Side-chain recognition between a minibinder and a CdiI immunity protein

The target is a CdiI immunity protein domain-containing protein from Gammaproteobacteria: MTEMKLKYPESEVDFDVSPAYFIGGFDVYDREETLEVHLNTFDPNNEDEFKKIFEECFFNTRKIDALTVDHKVELVRVLKSALDKSDYDFNKILLDDHDECFYMPSEWNIVDPRCFFENIYSLINKRWK

The starting design is a minibinder of 63 residues: MKEELEIMVKNPRQGKLMVKYIKALYKSGKITREEAEKYAIIVAEKTGGQHLDEDSALAILDD

Here is the predicted structure of the unmutated complex.
Amino acid sequence: MTEMKLKYPESEVDFDVSPAYFIGGFDVYDREETLEVHLNTFDPNNEDEFKKIFEECFFNTRKIDALTVDHKVELVRVLKSALDKSDYDFNKILLDDHDECFYMPSEWNIVDPRCFFENIYSLINKRWK
Amino acid sequence: MKEELEIMVKNPRQGKLMVKYIKALYKSGKITREEAEKYAIIVAEKTGGQHLDEDSALAILDD
Repeated sequence: MTEMKLKYPESEVDFDVSPAYFIGGFDVYDREETLEVHLNTFDPNNEDEFKKIFEECFFNTRKIDALTVDHKVELVRVLKSALDKSDYDFNKILLDDHDECFYMPSEWNIVDPRCFFENIYSLINKRWK
Repeated sequence: MKEELEIMVKNPRQGKLMVKYIKALYKSGKITREEAEKYAIIVAEKTGGQHLDEDSALAILDD
């Protein structure tokens, strides 16, 4: 039996992703006067407001439009696997990373990182049902 | 040069800086828009979408 590895669409790169995949669109590095100004008007702890900005910055993007059903199933699996681990550190992936130049919006105070990703899990299951 | 670029994009150390280099090649006419998009996407894919989002990488090309 040949081992099959899922690749990015039309790519030779392995689709080897983590829960951080879902927040890449919120990275405001070098876009502080545009994207960050916009994102700072949304409260990430408010379900209705977050749904709107997640539609804009994740669902309605070129990268998601390119995904197949198999990729979406894998994304759901990856996030559920992390959520099922009680010791998975969701706060760590939300922290600013100066070495990699990753920065969440400056006014975003995510009060419960695990709950934040549980909300994302709910949204992707509803959207890709 | 094209072979060297293909090697570089498969092992990006500073993904955002790599895309800015790709942008410079595109703006100077060394590569086409299609090639620039392909390379920028590969760079983002190599991060697992963690430190460089695909849509962000493409946005750098337009900046």

The site is made mostly of loops. On the target, an acidic region includes D27, D30 and E100, a basic patch comprises R62 and K63, and Y8 and V13 offer nonpolar surface. The binder meets these with K16 and K20 of its second helix, the acidic run D53 to D55, and E45 and K46 of its third helix, respectively. All structures and effects on binding are computed rather than measured, and reflect a structure prediction model's assessment of the interface.

1. The first variant is D53N/L58F. Binder D53, in a loop, lies against target G24 and forms a salt bridge with K63, while binder L58, in the fourth helix, touches target R62. The pair is predicted to be strongly deleterious, and the model finds no reliable complex. Asparagine keeps the size of aspartate but not its charge, so loss of the salt bridge is a plausible cause, though the two effects are not separated.

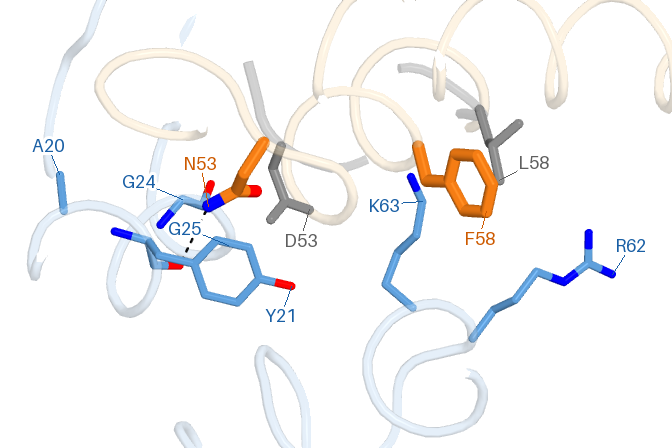
D53N/L58F near target G24, R62 and K63, with old side chains in gray, new ones in orange and target residues in blue. Here and below, any dashes link polar atoms that lie close in one sampled model; the text goes by what most predictions agree on, which may be fewer bonds.

2. L58F is next made alone, enlarging the leucine that rests against target R62. This variant is a poorer predicted binder than the starting design. The phenylalanine still meets R62, but its rigid ring may fit less well. The penalty is milder than that of the pair, which suggests that D53N does harm of its own.

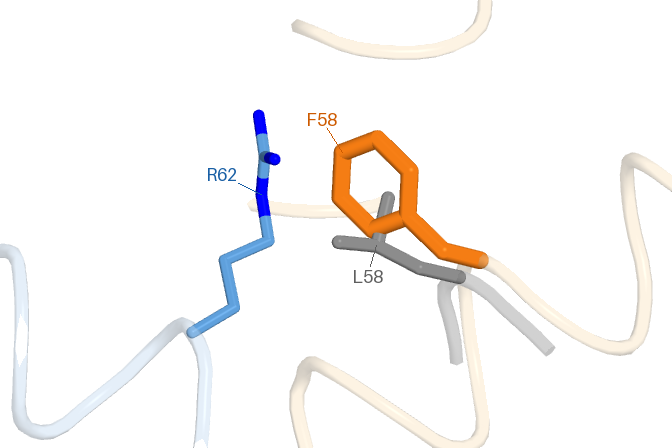
L58F beside target R62.

3. In K16E/E37M, the lysine being replaced pairs with target D27, touches Y29 and C101, and hydrogen-bonds to the C101 backbone. Binder E37 has no stable partner on the target. By the model, the variant is far less likely to bind, and no dependable pose emerges. A carboxylate facing D27 would turn attraction into repulsion, making K16E the likelier cause.

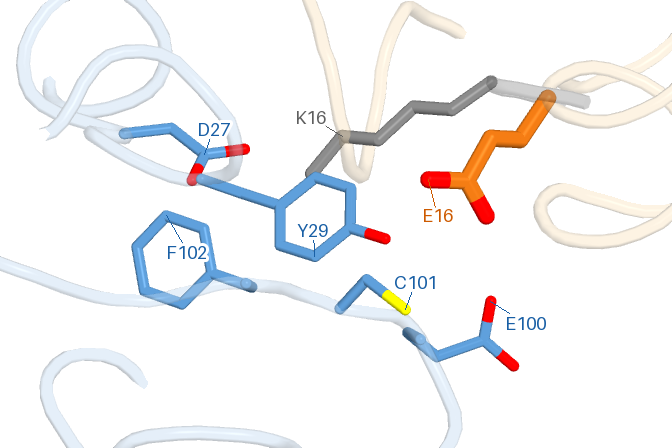
K16E with target D27, Y29, E100 and C101.

4. E45M/H51G alters two separate contacts. Binder E45 lies on target Y8 and V13 and hydrogen-bonds to S11, and binder H51 rests on target E100. The result is far inferior by the score, with no trustworthy placement, so the starting design is retained. Methionine gives up a polar tip, while glycine removes a side chain and may loosen the loop. Either could be responsible.

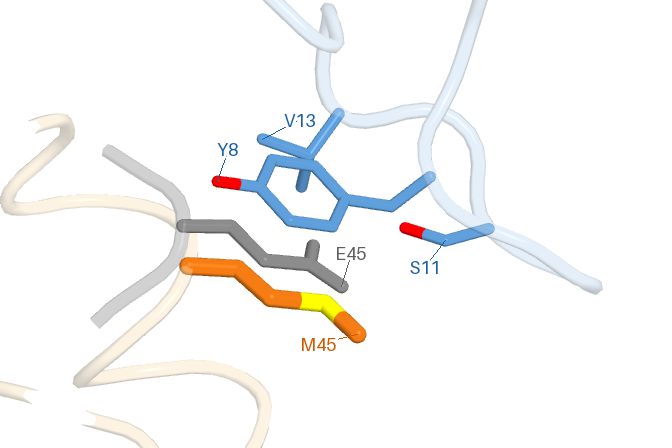
E45M with target Y8, S11 and V13.

5. E45R/D63Q replaces the same glutamate beside target Y8, S11 and V13, along with the binder's terminal aspartate, which makes no lasting contact. The combination is predicted to be beneficial and becomes the best design so far. R45 keeps the packing on Y8 and V13 and hydrogen-bonds to the backbone of target P9. Q63 only grazes target D30 and R31, and binder D55 gains a hydrogen bond to the backbone of target K63. Arginine's long stem and hydrogen-donating tip seem suited to this loop, although D63Q may share the credit.

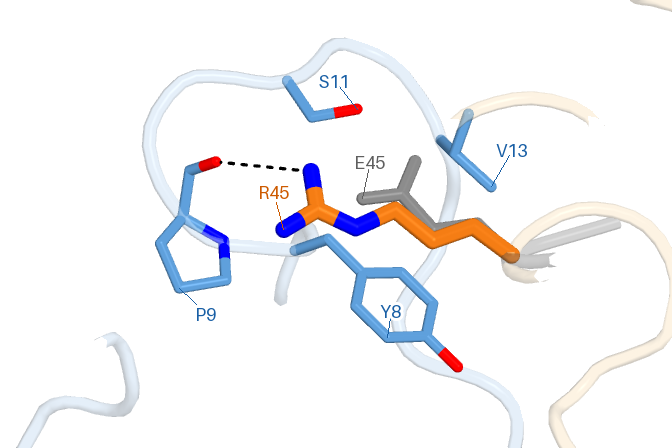
E45R with target Y8, P9, S11 and V13.

6. I41A shortens a residue of the third helix that only brushes target R62. The variant is a much poorer predicted binder, and its position on the target is uncertain. So light a contact does not explain this; isoleucine may instead support the binder's own fold.

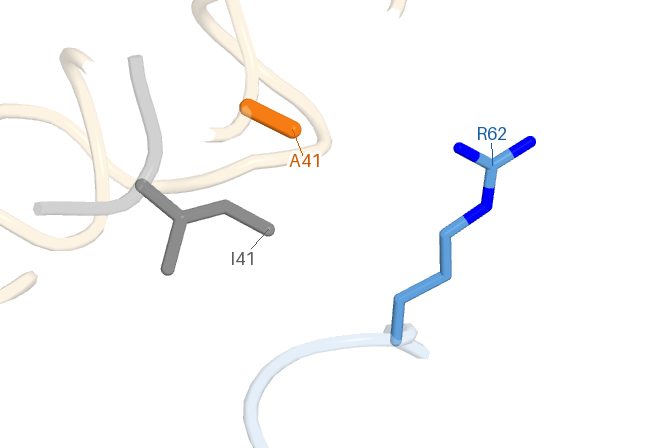
I41A near target R62.

7. H51M/D53H changes two binder loop residues, the histidine against target E100 and the aspartate that lies on target G24 and pairs with K63. The prediction is strongly deleterious, with no credible complex. As in variant 1, removing the charge at position 53 accompanies a large loss, but again a second substitution may contribute.

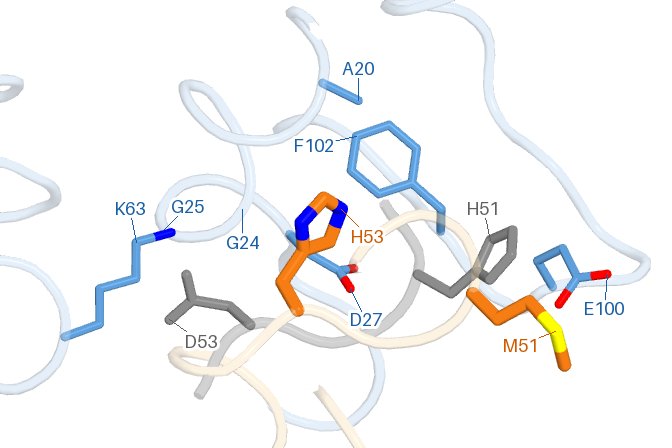
H51M/D53H with target G24, K63 and E100.

8. In E6D/Q14H, binder E6 of the first helix has no regular target contact, while loop residue Q14 hydrogen-bonds to the backbone of target E100. The predicted effect is neutral, and the pair is not kept. H14 packs against E100 and bonds to the backbone of target D99 instead, while binder D55 loses its bond to the target K63 backbone. Position 14 appears to accept another polar group that reaches this loop.

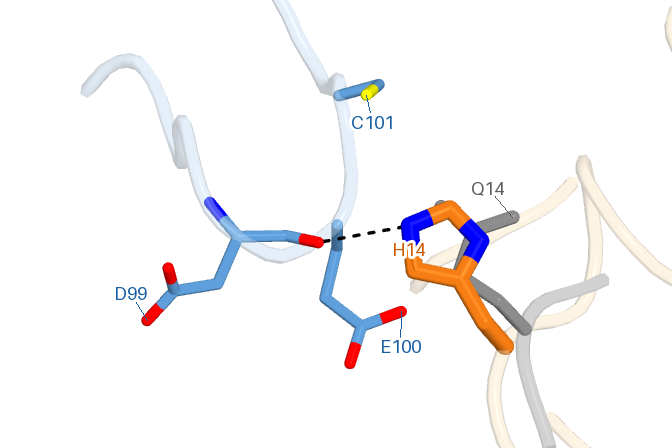
Q14H with target D99, E100 and C101.

9. R45M/Q63N replaces the arginine that spans target Y8, P9 and V13 and shortens the terminal residue near target D30 and R31. The model rates this variant less likely to bind than the best design so far. M45 contacts Y8, S11 and V13 but lacks the bond to P9, and N63 just reaches D30. Binder Q14 switches its backbone partner from target E100 to D99. Packing alone may be insufficient at position 45.

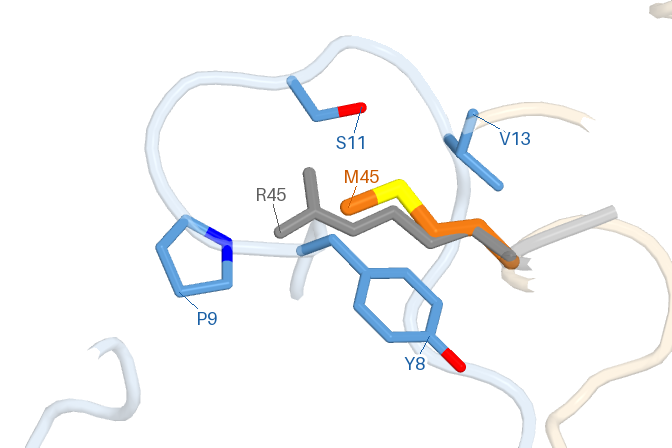
R45M with target Y8, P9, S11 and V13.

10. E37Y/Q50R changes a glutamate of the third helix with no steady partner and a loop glutamine that touches target A20. This is a better predicted binder, and both substitutions are carried forward. Y37 lightly contacts target R62, and R50 remains on A20. Elsewhere, binder K16 and Q63 gain hydrogen bonds to the backbones of target E100 and D30, respectively, and binder K20 settles against target Y29. Both substitutions make the binder more positive, which may suit this acidic target.

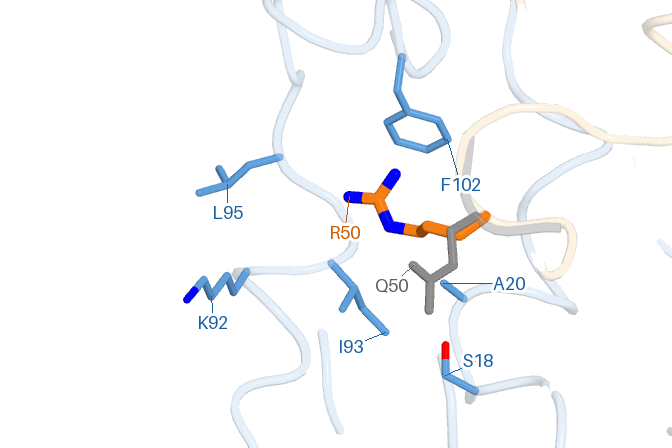
Q50R with target A20, I93, L95 and F102.

11. R45V/R50Y replaces two arginines, one on target Y8, P9 and V13, the other on target A20. Binding becomes far less likely by the model, which yields no reliable arrangement. Valine is short, unfavorable in helices and unable to form the side-chain bond to P9, but the tyrosine or the loss of two positive charges could also matter.

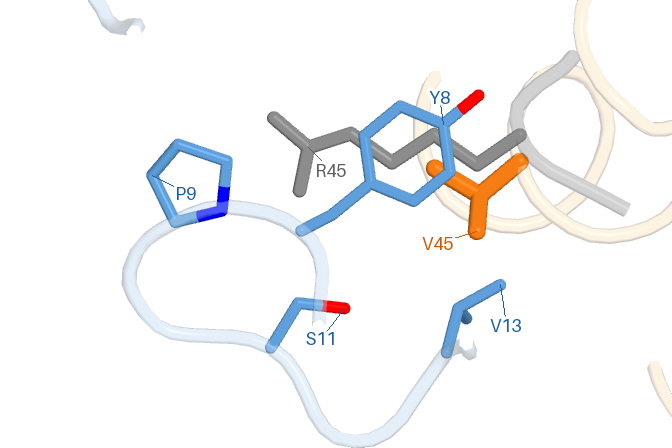
R45V with target Y8, P9, S11 and V13.

12. K46R/R50K exchanges the basic residues that lie against target V13 and A20. The exchange is predicted to be neutral and is not adopted. Each new side chain keeps its predecessor's partner, suggesting that either long, positive residue can serve at these positions.

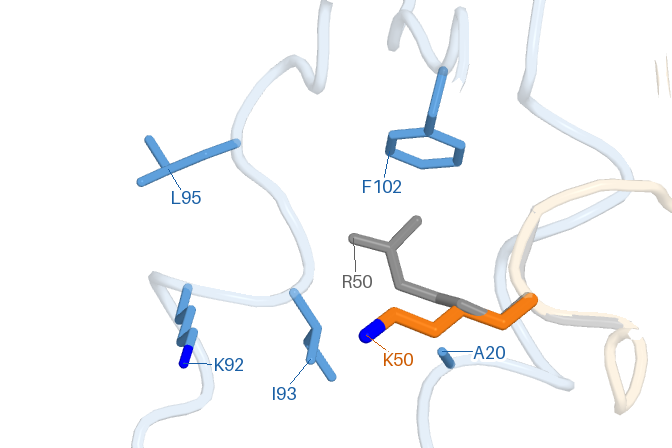
R50K with target A20, I93, L95 and F102.

13. T47S removes a methyl group from a residue of the third helix that has no persistent target contact. By the score, the variant is about equal to the best design so far, which stands. Serine makes no steady contact either, consistent with a position outside the interface.

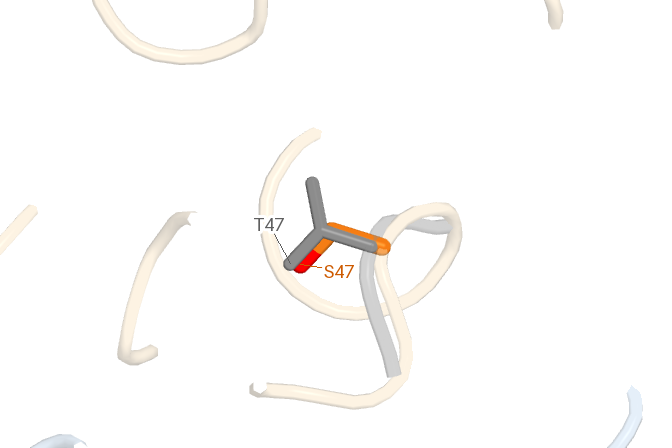
T47S, with no target residue close enough to be drawn.

14. R45L/E54K alters the arginine bonded to target P9 and a glutamate of the fourth helix that rests on target K63. A much poorer predicted binder results, without a well-defined pose. Leucine cannot supply the hydrogen bond, and lysine brings positive charge to the target's basic patch, so both may be costly.

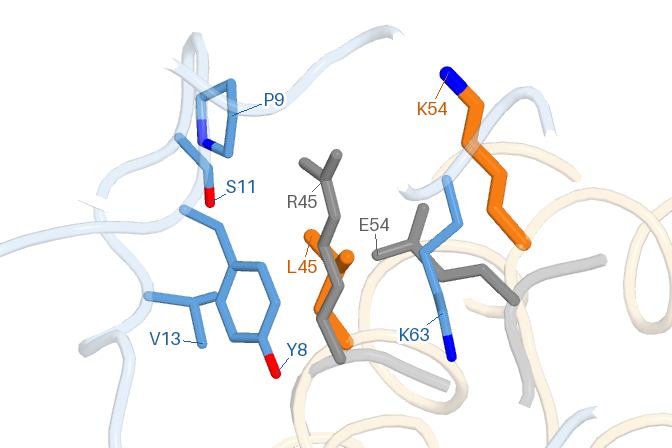
R45L/E54K with target Y8, P9, V13 and K63.

15. R13E/R45S reverses the charge of a binder loop residue with no stable target contact and shortens the arginine on target Y8, P9 and V13. The pair is predicted to be strongly deleterious, and the binder cannot be placed with confidence. Serine is probably too short to cover this surface, and the more negative binder may also be repelled by the target.

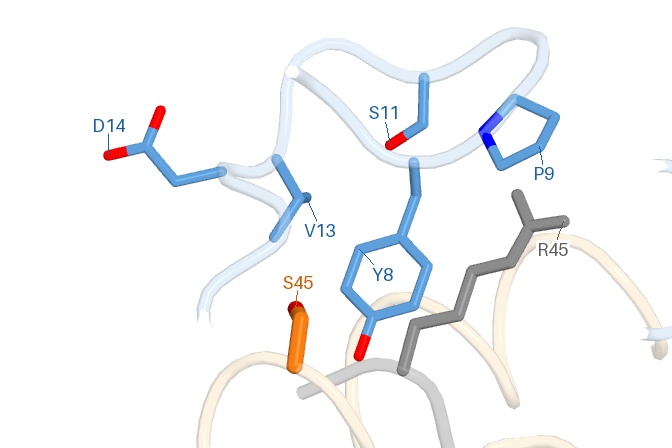
R45S with target Y8, P9, V13 and D14.

16. K20S replaces a lysine of the second helix that lies against target Y29 and D30 and forms a salt bridge with the latter. The variant is superior by the score and becomes the best design so far. S20 has no steady target contact. Binder D55 gains packing against target R62, while binder K16 loses its packing against target C101. These contacts do not readily explain the gain; perhaps the exposed salt bridge is worth little and a smaller residue lets the binder seat differently.

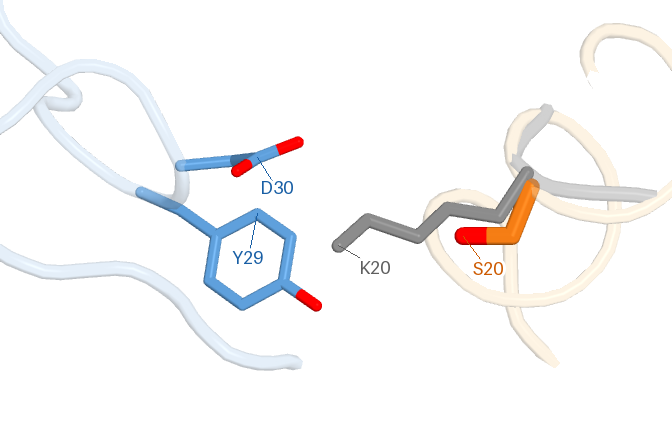
K20S with target Y29 and D30.

17. In Q14K/I60F, the glutamine being replaced touches target E100 and now bonds to the backbones of both D99 and E100. Binder I60, in the fourth helix, lies on target D30 and R31. The pair is predicted to be deleterious. K14 keeps only the D99 bond, and F60 scarcely reaches D30. Binder D55 loses its salt bridge and packing with target K63, and binder D53 leaves target G25. These losses apparently outweigh new contacts from binder K16 to target C101 and binder Q63 to target D30.

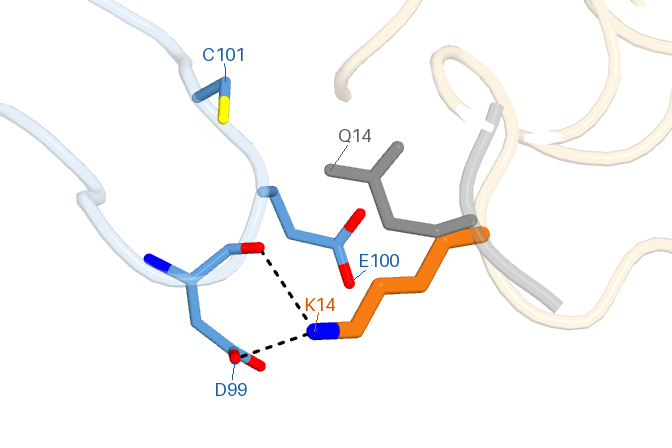
Q14K with target D99, E100 and C101.

18. K46M/H51Y replaces the lysine on target V13 and the histidine on target E100. The variant is about as likely to bind, by the model, and is not kept. M46 stays on V13, while Y51 touches target D97, E100 and F102 and hydrogen-bonds to D97. Binder R50 also reaches target I93, and binder K16 regains packing on target C101. The added contacts bring no clear predicted gain, possibly because burying polar groups offsets them.

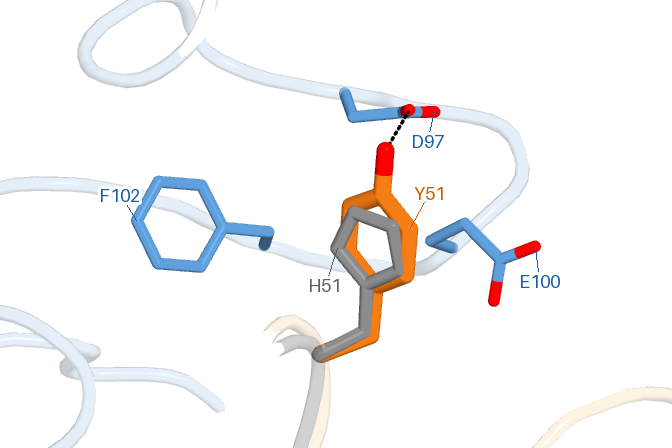
H51Y with target D97, E100 and F102.

The best design overall is variant 16, which carries K20S/E37Y/E45R/Q50R/D63Q and is a far better predicted binder than the start, with a confidently modelled interface: MKEELEIMVKNPRQGKLMVSYIKALYKSGKITREEAYKYAIIVARKTGGRHLDEDSALAILDQ

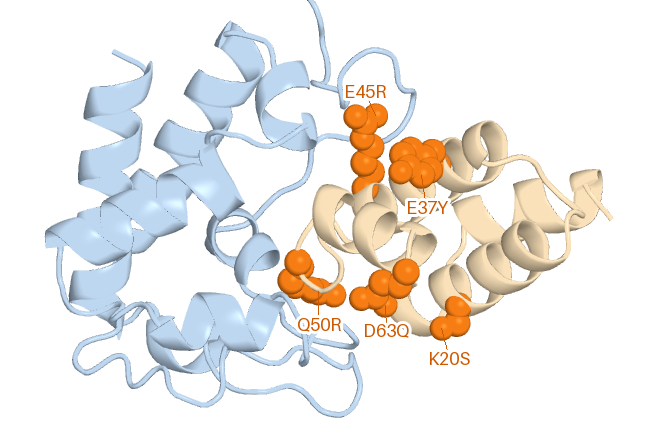
The final complex, with the target in pale blue, the binder in pale orange and side chains that differ from the start as orange spheres.

The predictions favor a binder that matches the target's charges patch by patch. Binder K16 supplies a positive group to target D27, and together with polar Q14 it bonds to the target backbone from D99 to C101. Acidic binder residues 53 to 55 face target R62 and K63. At binder position 45, the favored residue is arginine, which covers target Y8 and V13 and reaches the P9 backbone. Long side chains serve at binder positions 46 and 50, with a basic one favored at 50, and histidine or tyrosine serves at 51. Aliphatic I41, L58 and I60 are best retained, and serine is preferred to lysine at 20.

The predictions disfavor alanine at binder position 41 and phenylalanine at 58. On the less direct evidence of paired substitutions, they also argue against reversing the charge at 16 or 54, neutralizing 53, placing a short or purely nonpolar residue at 45, and combining lysine at 14 with phenylalanine at 60.